The target is the pyrroloquinoline quinone biosynthesis peptide chaperone PqqD from Deinococcus.

Target sequence: MSLHLYRGARLRYDRTREQHVLLRAEEVTELNATAFEILSLCDGRSDAAVVAELLTRYPQADPAELAADVAEFLAEAQASQWIQRTEGTP

Starting binder sequence: SNPLYILADLLFVEEDGEVRYYEPGQGNYPDPTDEEEREAMRQLKEEGLSKEEIRERIKEAYKEAIGEPLSERRLRVLNTNLDIVWDEVEEEEQ

Computed backbone of the complex, before any changes:
């Protein structure tokens, strides 16, 4: 399964307001840095590849805890239509 | 492609001389990339348009293409994206 932003969703950084935002057809959502970082990695890669990349960036993180936190975030993002999954093998 | 449609979050397909419009996230056509939006903005600025004039033209283009004015929620998204793209292009000119 490959992770993508939901169709029509876009991540932008508003430099003037110093905010990360997710833009969808009728909603502007402010994102904290963690949410923005995870969503930025939803570029066709798998869930495992997202966790692997974050572990290289944060080598002091507990791998099991990081994996669980990412899994929870992605489940909520999918339920909120921030992301979608496709049948693709990375 | 028409820069106003790119910045208005409209997608279009030309088939046999007919133009069809799709909203972002509909149909089989990809959304515009950040670079495509910056190029669209550069073109409009080169024509001498202010950000406010671009905003008004986008609203008109949407209404003409879709048959309805932008809702307040869609307008908020448009305005946020337009401000961001305008600022990115302004920084390039520094």
């Amino acid at each position: 399964m490959s992770l993508h932003l939901y169709r029509g969703a876009r991540l932008r950084y508003d430099r003037t307001r110093e905010q990360h935002v997710l833009l969808r057809a009728e909603e502007v959502t402010e994102l904290n840095a963690t949410a923005f970082e995870i969503l930025s990695l939803c570029d066709g890669r798998s869930d495992a590849a997202v966790v692997a990349e974050l572990l290289t960036r944060y080598p002091q993180a507990d791998p099991a805890e990081l994996a669980a936190d990412v899994a929870e975030f992605l489940a909520e993002a999918q339920a909120s239509q921030w992301i979608q999954r496709t049948e693709g093998t990375p | 492609s028409n820069p106003l449609y790119i910045l208005a979050d409209l997608l279009f397909v030309e088939e046999d001389g007919e133009v069809r419009y799709y909203e972002p996230g509909q149909g089989n056509y990809p959304d515009p990339t950040d670079e495509e939006e910056r190029e669209a903005m550069r073109q409009l600025k080169e024509e001498g348009l202010s950000k406010e004039e671009i905003r008004e033209r986008i609203k008109e283009a949407y209404k003409e293409a879709i048959g309805e004015p932008l809702s307040e929620r869609r307008l908020r998204v448009l305005n946020t994206n337009l401000d961001i793209v305008w600022d990115e292009v302004e920084e390039e000119e520094q």

Every structure and outcome here is a computer model's view of the interface, not a laboratory measurement.

The first mutant changes binder aspartate 34 to leucine. Asp34, in helix 2, forms a salt bridge with Arg12 on a target strand. The mutant ranks level with the starting design, which remains the baseline. Leu34 packs against Arg12, so nonpolar contact may make up for the lost charge pair.

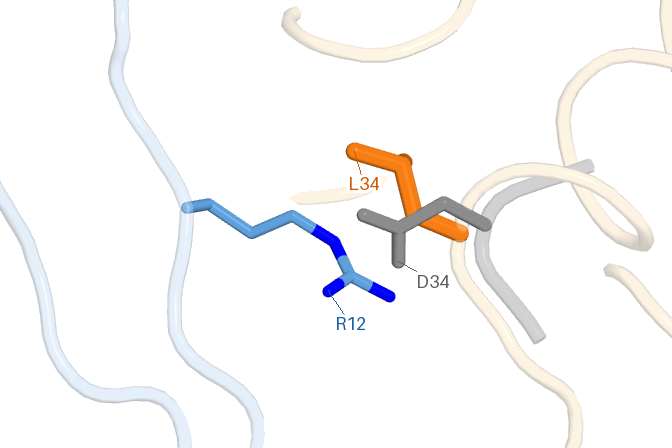
Aspartate 34 to leucine beside target Arg12, with the old side chain gray, the new one orange and the target blue. Dashes in these pictures mark polar contacts in a single prediction; a bond that most other predictions lack is treated as absent in the text.

The next mutant combines aspartate 34 to glutamate with glutamate 91 to leucine. Asp34 pairs with target Arg12, while Glu91, in helix 4, packs and forms a salt bridge with target Arg15. The mutant is superior by the score, and both substitutions enter the baseline. The longer Glu34 packs on Arg12 while keeping the salt bridge, and Leu91 retains only the packing on Arg15. Combining charge and packing at Arg12 plausibly helps, though neither substitution is tested alone.

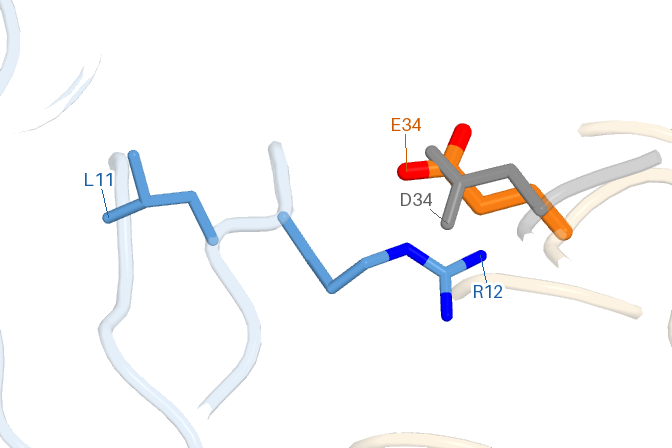
Aspartate 34 to glutamate, with target Leu11 and Arg12.

Glutamate 34 to lysine is tried with leucine 91 to methionine. Glu34 packs and pairs with target Arg12, and Leu91 rests on target Arg15. This mutant ranks lower and is set aside. Both new residues keep the packing, but Lys34 replaces the salt bridge with a positive charge beside an arginine. Repulsion is a likely cost, although methionine may contribute.

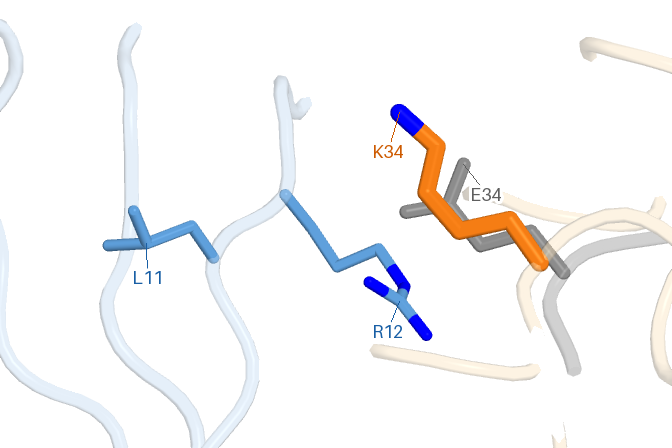
Glutamate 34 to lysine, with target Leu11 and Arg12.

In helix 4, arginine 73 to tryptophan accompanies valine 77 to histidine. Arg73 packs on target Glu26, hydrogen-bonds to its backbone and pairs with Glu27. Val77 lies against target Leu23, Arg24, Glu26, Glu27 and Val28. By the score, the result is far inferior to the baseline. The model cannot place the binder with confidence, so no new contacts can be read. Histidine may be too bulky or polar for the valine's site, but tryptophan could also be responsible.

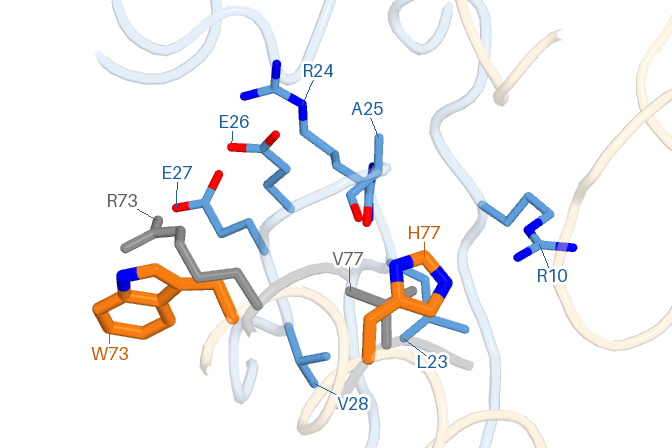
Valine 77 to histidine and arginine 73 to tryptophan, with target Arg10 and Leu23 through Val28.

Aspartate 9 to phenylalanine alters a helix 1 residue that forms a salt bridge with target Arg10. The ranking is essentially unchanged, and the baseline stays. Phe9 finds no lasting contact, and the binder shifts, bringing its Leu10 onto target Leu23 and its Val13 onto target Gly8. These gains may offset the losses, which include the salt bridge from binder Glu34.

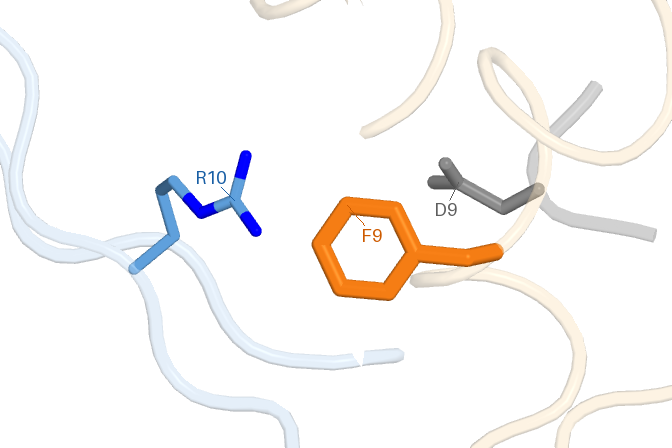
Aspartate 9 to phenylalanine, with target Arg10.

Another mutant joins glutamate 34 to aspartate with valine 77 to proline. Glu34 engages target Arg12, and Val77 covers the target stretch from Leu23 to Val28. It ranks below the baseline. Asp34 pairs with target Arg10 instead, and Pro77 touches only Glu26 and Val28. Proline lacks the backbone hydrogen that a helix needs, so distortion and reduced packing are plausible causes, alongside the lost contact with Arg12.

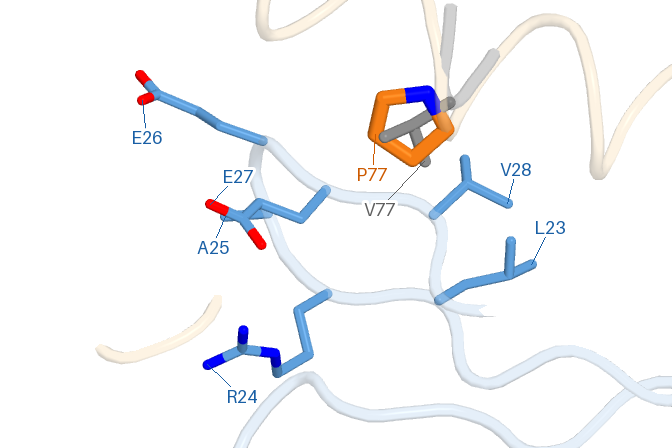
Valine 77 to proline, with target Leu23 through Val28.

Arginine 38 to glutamate comes next, with asparagine 81 to leucine. Arg38, in helix 2, sits near the like charge of target Arg12. Asn81, in helix 4, hydrogen-bonds to that arginine and packs on target Leu23. The pair ranks higher and joins the baseline. Glu38 forms a salt bridge with Arg12, Leu81 packs on Leu23, and the binder shifts so that its Leu10 meets target Gly8 and Arg10. Relief of repulsion and a better nonpolar match could each explain the gain.

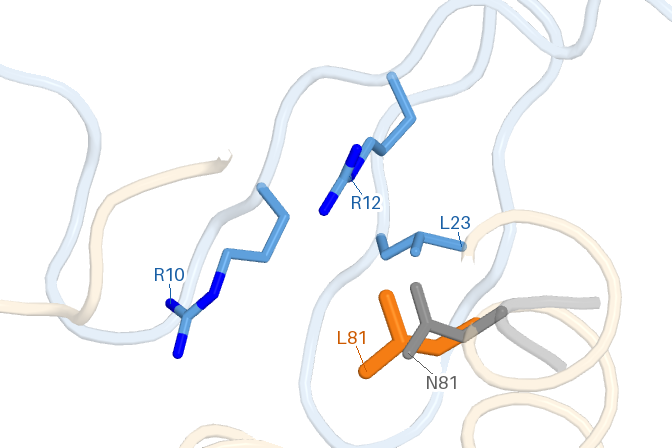
Asparagine 81 to leucine, with target Arg10, Arg12 and Leu23.

Arginine 74 to phenylalanine replaces a helix 4 residue that packs on target Ala25 and Glu26 and forms a salt bridge with the latter. The substitution is inferior by the score and is dropped. Phe74 keeps the packing but cannot pair with the acid, and binder Val77 loses touch with target Arg24 and Ala25. This target loop appears to favor a positive partner here.

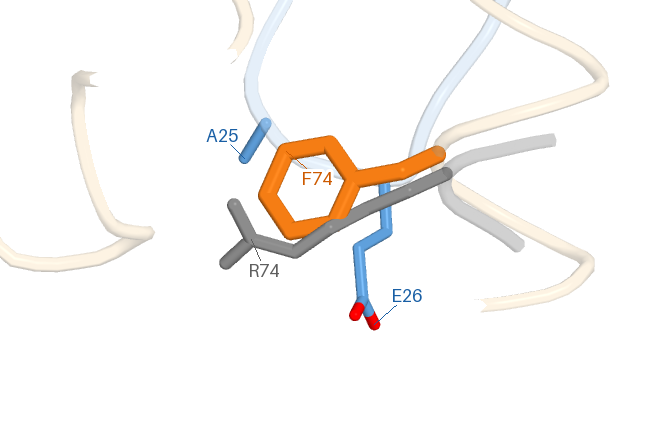
Arginine 74 to phenylalanine, with target Ala25 and Glu26.

Leucine 10 to isoleucine is paired with glutamate 88 to alanine. Leu10, in helix 1, packs on target Gly8, Arg10 and Leu23, while Glu88, in helix 4, only grazes target Tyr13 and Arg15. The score hardly distinguishes this mutant from the baseline, which is kept. Ile10 exchanges Gly8 for Arg24, and Ala88 makes no stable contact. A similar nonpolar residue and the trimming of a marginal one seem to change little.

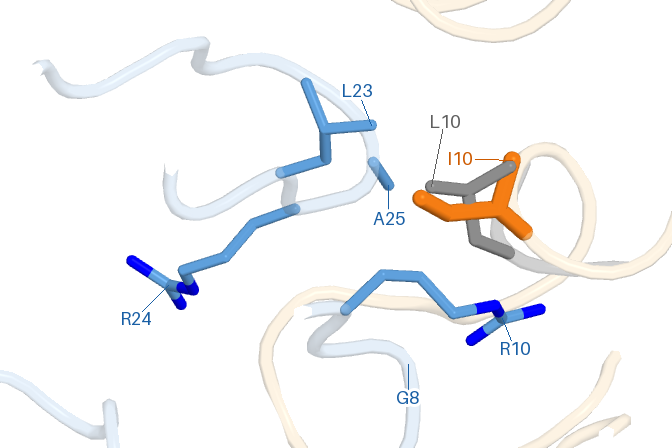
Leucine 10 to isoleucine, with target Gly8, Arg10, Leu23, Arg24 and Ala25.

The following mutant carries aspartate 31 to tyrosine and aspartate 87 to lysine. From a loop, Asp31 packs and pairs with target Arg7 and Arg10 and hydrogen-bonds to the backbone of Gly8. Asp87, in helix 4, brushes target Thr16. The mutant ranks about even, so neither change is kept. Tyr31 packs only on Arg7, and Lys87 stays marginal. The contacts do not explain why losing those salt bridges costs so little.

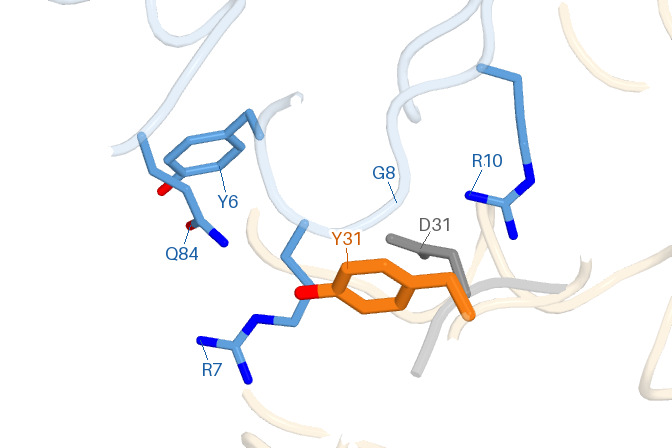
Aspartate 31 to tyrosine, with target Tyr6, Arg7, Gly8, Arg10 and Gln84.

Arginine 73 to leucine and isoleucine 84 to threonine both fall in helix 4. Arg73 packs on target Glu26 and bonds to its backbone, and Ile84 lies on target Arg12 and Asp14. The outcome is comparable by the score, leaving the baseline in place. Leu73 still packs on Glu26, while Thr84 hydrogen-bonds to Arg12 and packs from Arg12 through Asp14. These bonds may balance the loss of the contacts that binder Glu34 and Glu38 made through packing and charge pairing, respectively, with Arg12.

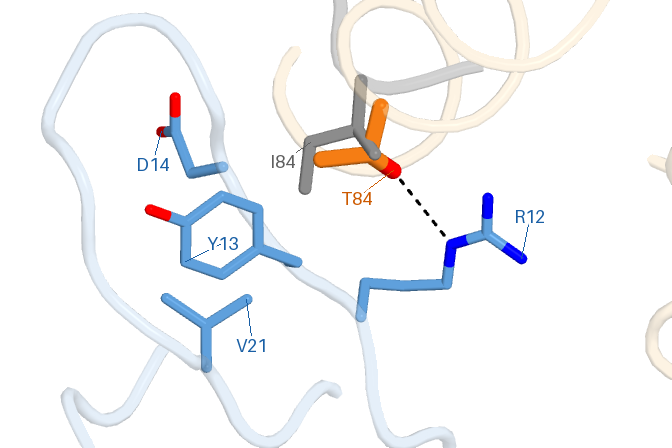
Isoleucine 84 to threonine, with target Arg12, Tyr13, Asp14 and Val21.

Tyrosine 29 to phenylalanine removes a hydroxyl from a loop residue that has a backbone hydrogen bond with target Arg7. The rank holds steady, as does the baseline. Phe29 has no persistent target contact, suggesting that the bond contributes little.

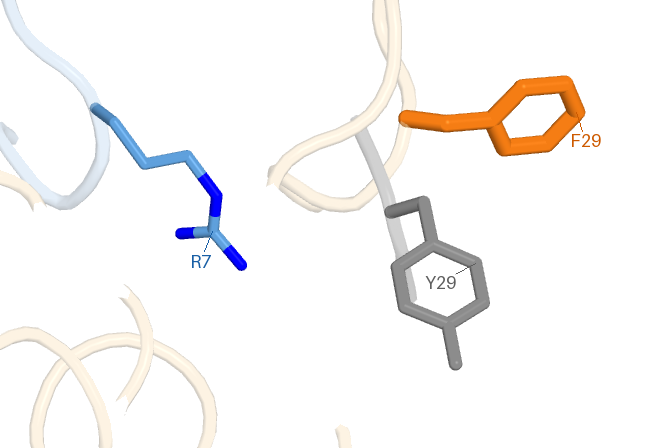
Tyrosine 29 to phenylalanine, with target Arg7.

Aspartate 9 to glutamate is combined with isoleucine 84 to glutamine. Asp9 pairs with target Arg7 and Arg10, and Ile84 packs on target Arg12 and Asp14. The mutant ranks far lower and is discarded. Glu9 keeps only the bridge to Arg7, and Gln84 touches only Asp14. Since position 9 tolerated phenylalanine in an earlier baseline, the flexible, polar glutamine is the likelier cause, though it is not isolated.

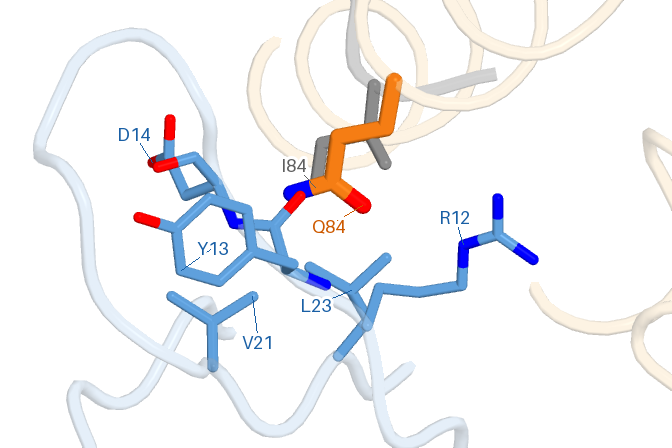
Isoleucine 84 to glutamine, with target Arg12, Tyr13, Asp14, Val21 and Leu23.

Aspartate 9 to tryptophan is tested with glycine 17 to phenylalanine. Asp9 bridges target Arg7 and Arg10, while Gly17, in a loop, just reaches target Tyr6. By the score, this combination is inferior to the baseline. Trp9 only skims Arg10, and Phe17 finds no steady partner. The lost salt bridges may matter more since the binder shifted, or the loop may need glycine's flexibility.

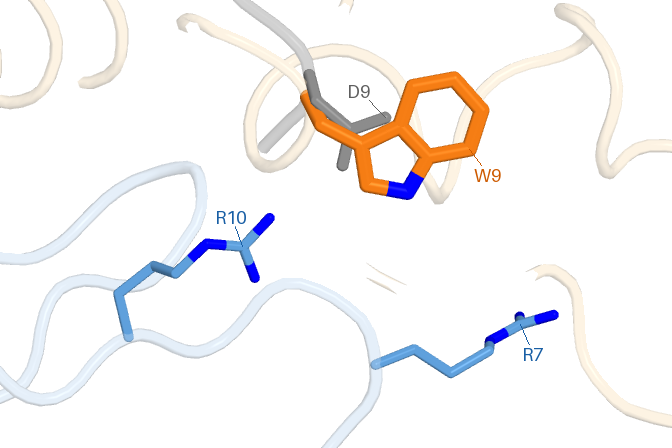
Aspartate 9 to tryptophan, with target Arg7 and Arg10.

Proline 32 to aspartate comes with glutamate 38 to tyrosine. Pro32, in a loop, lightly touches target Arg10, and Glu38 pairs with target Arg12. The mutant ranks alongside the baseline without replacing it. Tyr38 makes no lasting contact, but Asp32 takes up a salt bridge with Arg12. One acid apparently stands in for another.

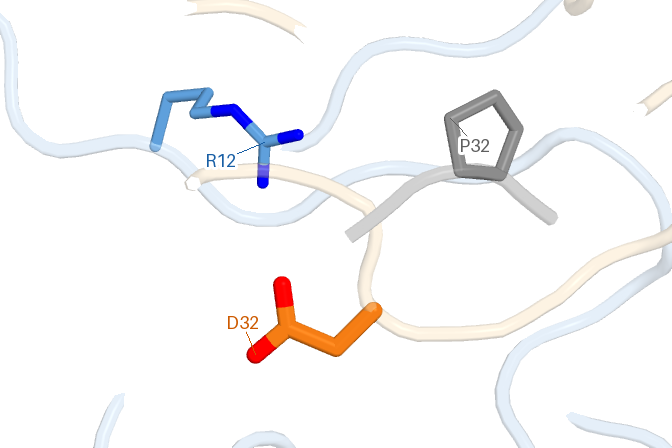
Proline 32 to aspartate near target Arg12, with the old binder laid onto the new pose.

Glutamate 37 to lysine reverses the charge of a helix 2 residue that bridges target Arg10 and Arg12. A lower rank follows, and the baseline stands. Lys37 lies close to both arginines, so attraction has probably become repulsion. Binder Asp9, Val13 and Asp31 also lose contacts with target Arg7.

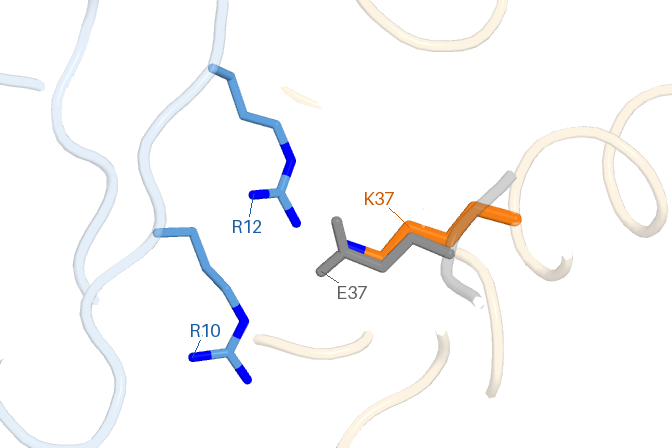
Glutamate 37 to lysine, with target Arg10 and Arg12.

Threonine 80 to valine changes a helix 4 residue that packs on target Leu23 and Val28. The mutant is superior by the score and becomes the baseline. Val80 keeps both partners, while binder Ile84 gains target Tyr13 and binder Leu91 regains target Arg15. Valine has threonine's shape with a methyl in place of the hydroxyl, which probably suits this nonpolar patch better.

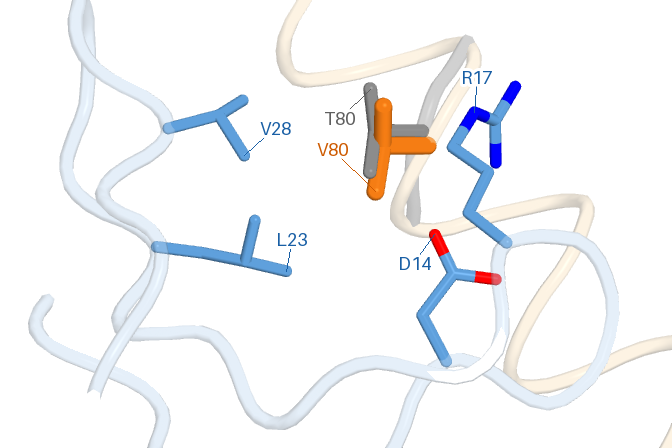
Threonine 80 to valine, with target Asp14, Arg17, Leu23 and Val28.

Isoleucine 84 to phenylalanine enlarges a residue lying on target Arg12, Tyr13 and Asp14. It ranks much lower, and the baseline is retained. Phe84 additionally reaches target Val21, but binder Leu10 leaves target Leu23, Val77 leaves target Val28, and Glu38 loses its bridge to Arg12. The ring may wedge the surfaces apart, gaining local contact at the expense of the wider fit.

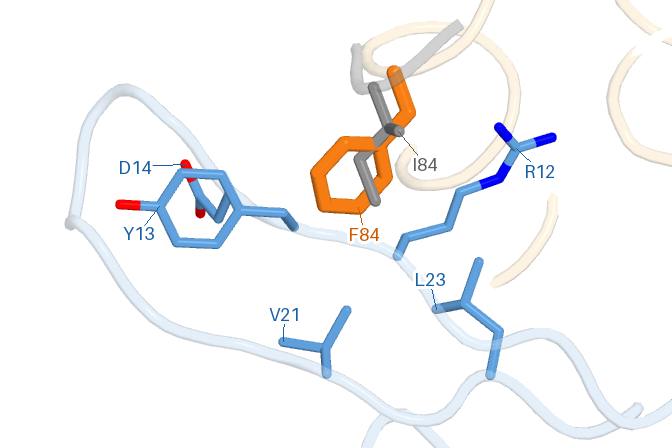
Isoleucine 84 to phenylalanine, with target Arg12, Tyr13, Asp14, Val21 and Leu23.

The best design carries aspartate 34 to glutamate, arginine 38 to glutamate, threonine 80 to valine, asparagine 81 to leucine and glutamate 91 to leucine. It ranks far higher than the starting design, and its interface is predicted with confidence.

Final binder sequence: SNPLYILADLLFVEEDGEVRYYEPGQGNYPDPTEEEEEEAMRQLKEEGLSKEEIRERIKEAYKEAIGEPLSERRLRVLNVLLDIVWDEVELEEQ

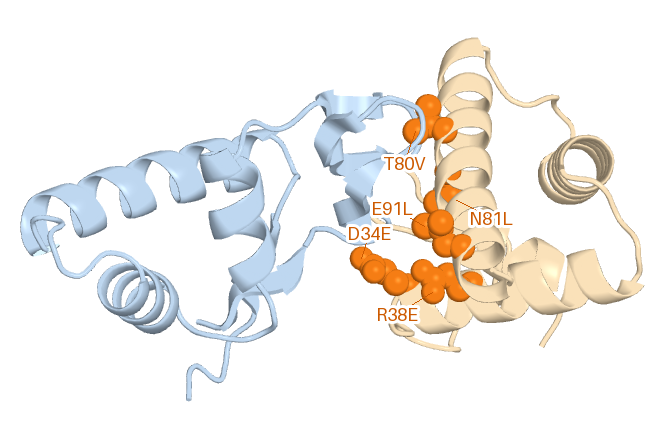
The final complex, with the target pale blue, the binder pale orange and side chains that differ from the start as orange spheres.

Against this target, the predictions favor acids facing Arg10 and Arg12, supplied by binder Asp9, Asp31, Glu34, Glu37 and Glu38. Some of these can be exchanged with little effect, but mutants with lysine at 34 or 37 rank lower. Across from target Glu26 the preferred charge reverses, and binder Arg74 outranks phenylalanine.

The predictions also favor modest nonpolar side chains, binder Leu10, Val77, Val80 and Leu81, over the target surface around Leu23 and Val28. Position 84 appears to need a compact, branched residue such as isoleucine or threonine against target Arg12 through Asp14. Phenylalanine there is best avoided, and glutamine at 84 and histidine or proline at 77 are suspect, although each of these is seen only alongside another substitution.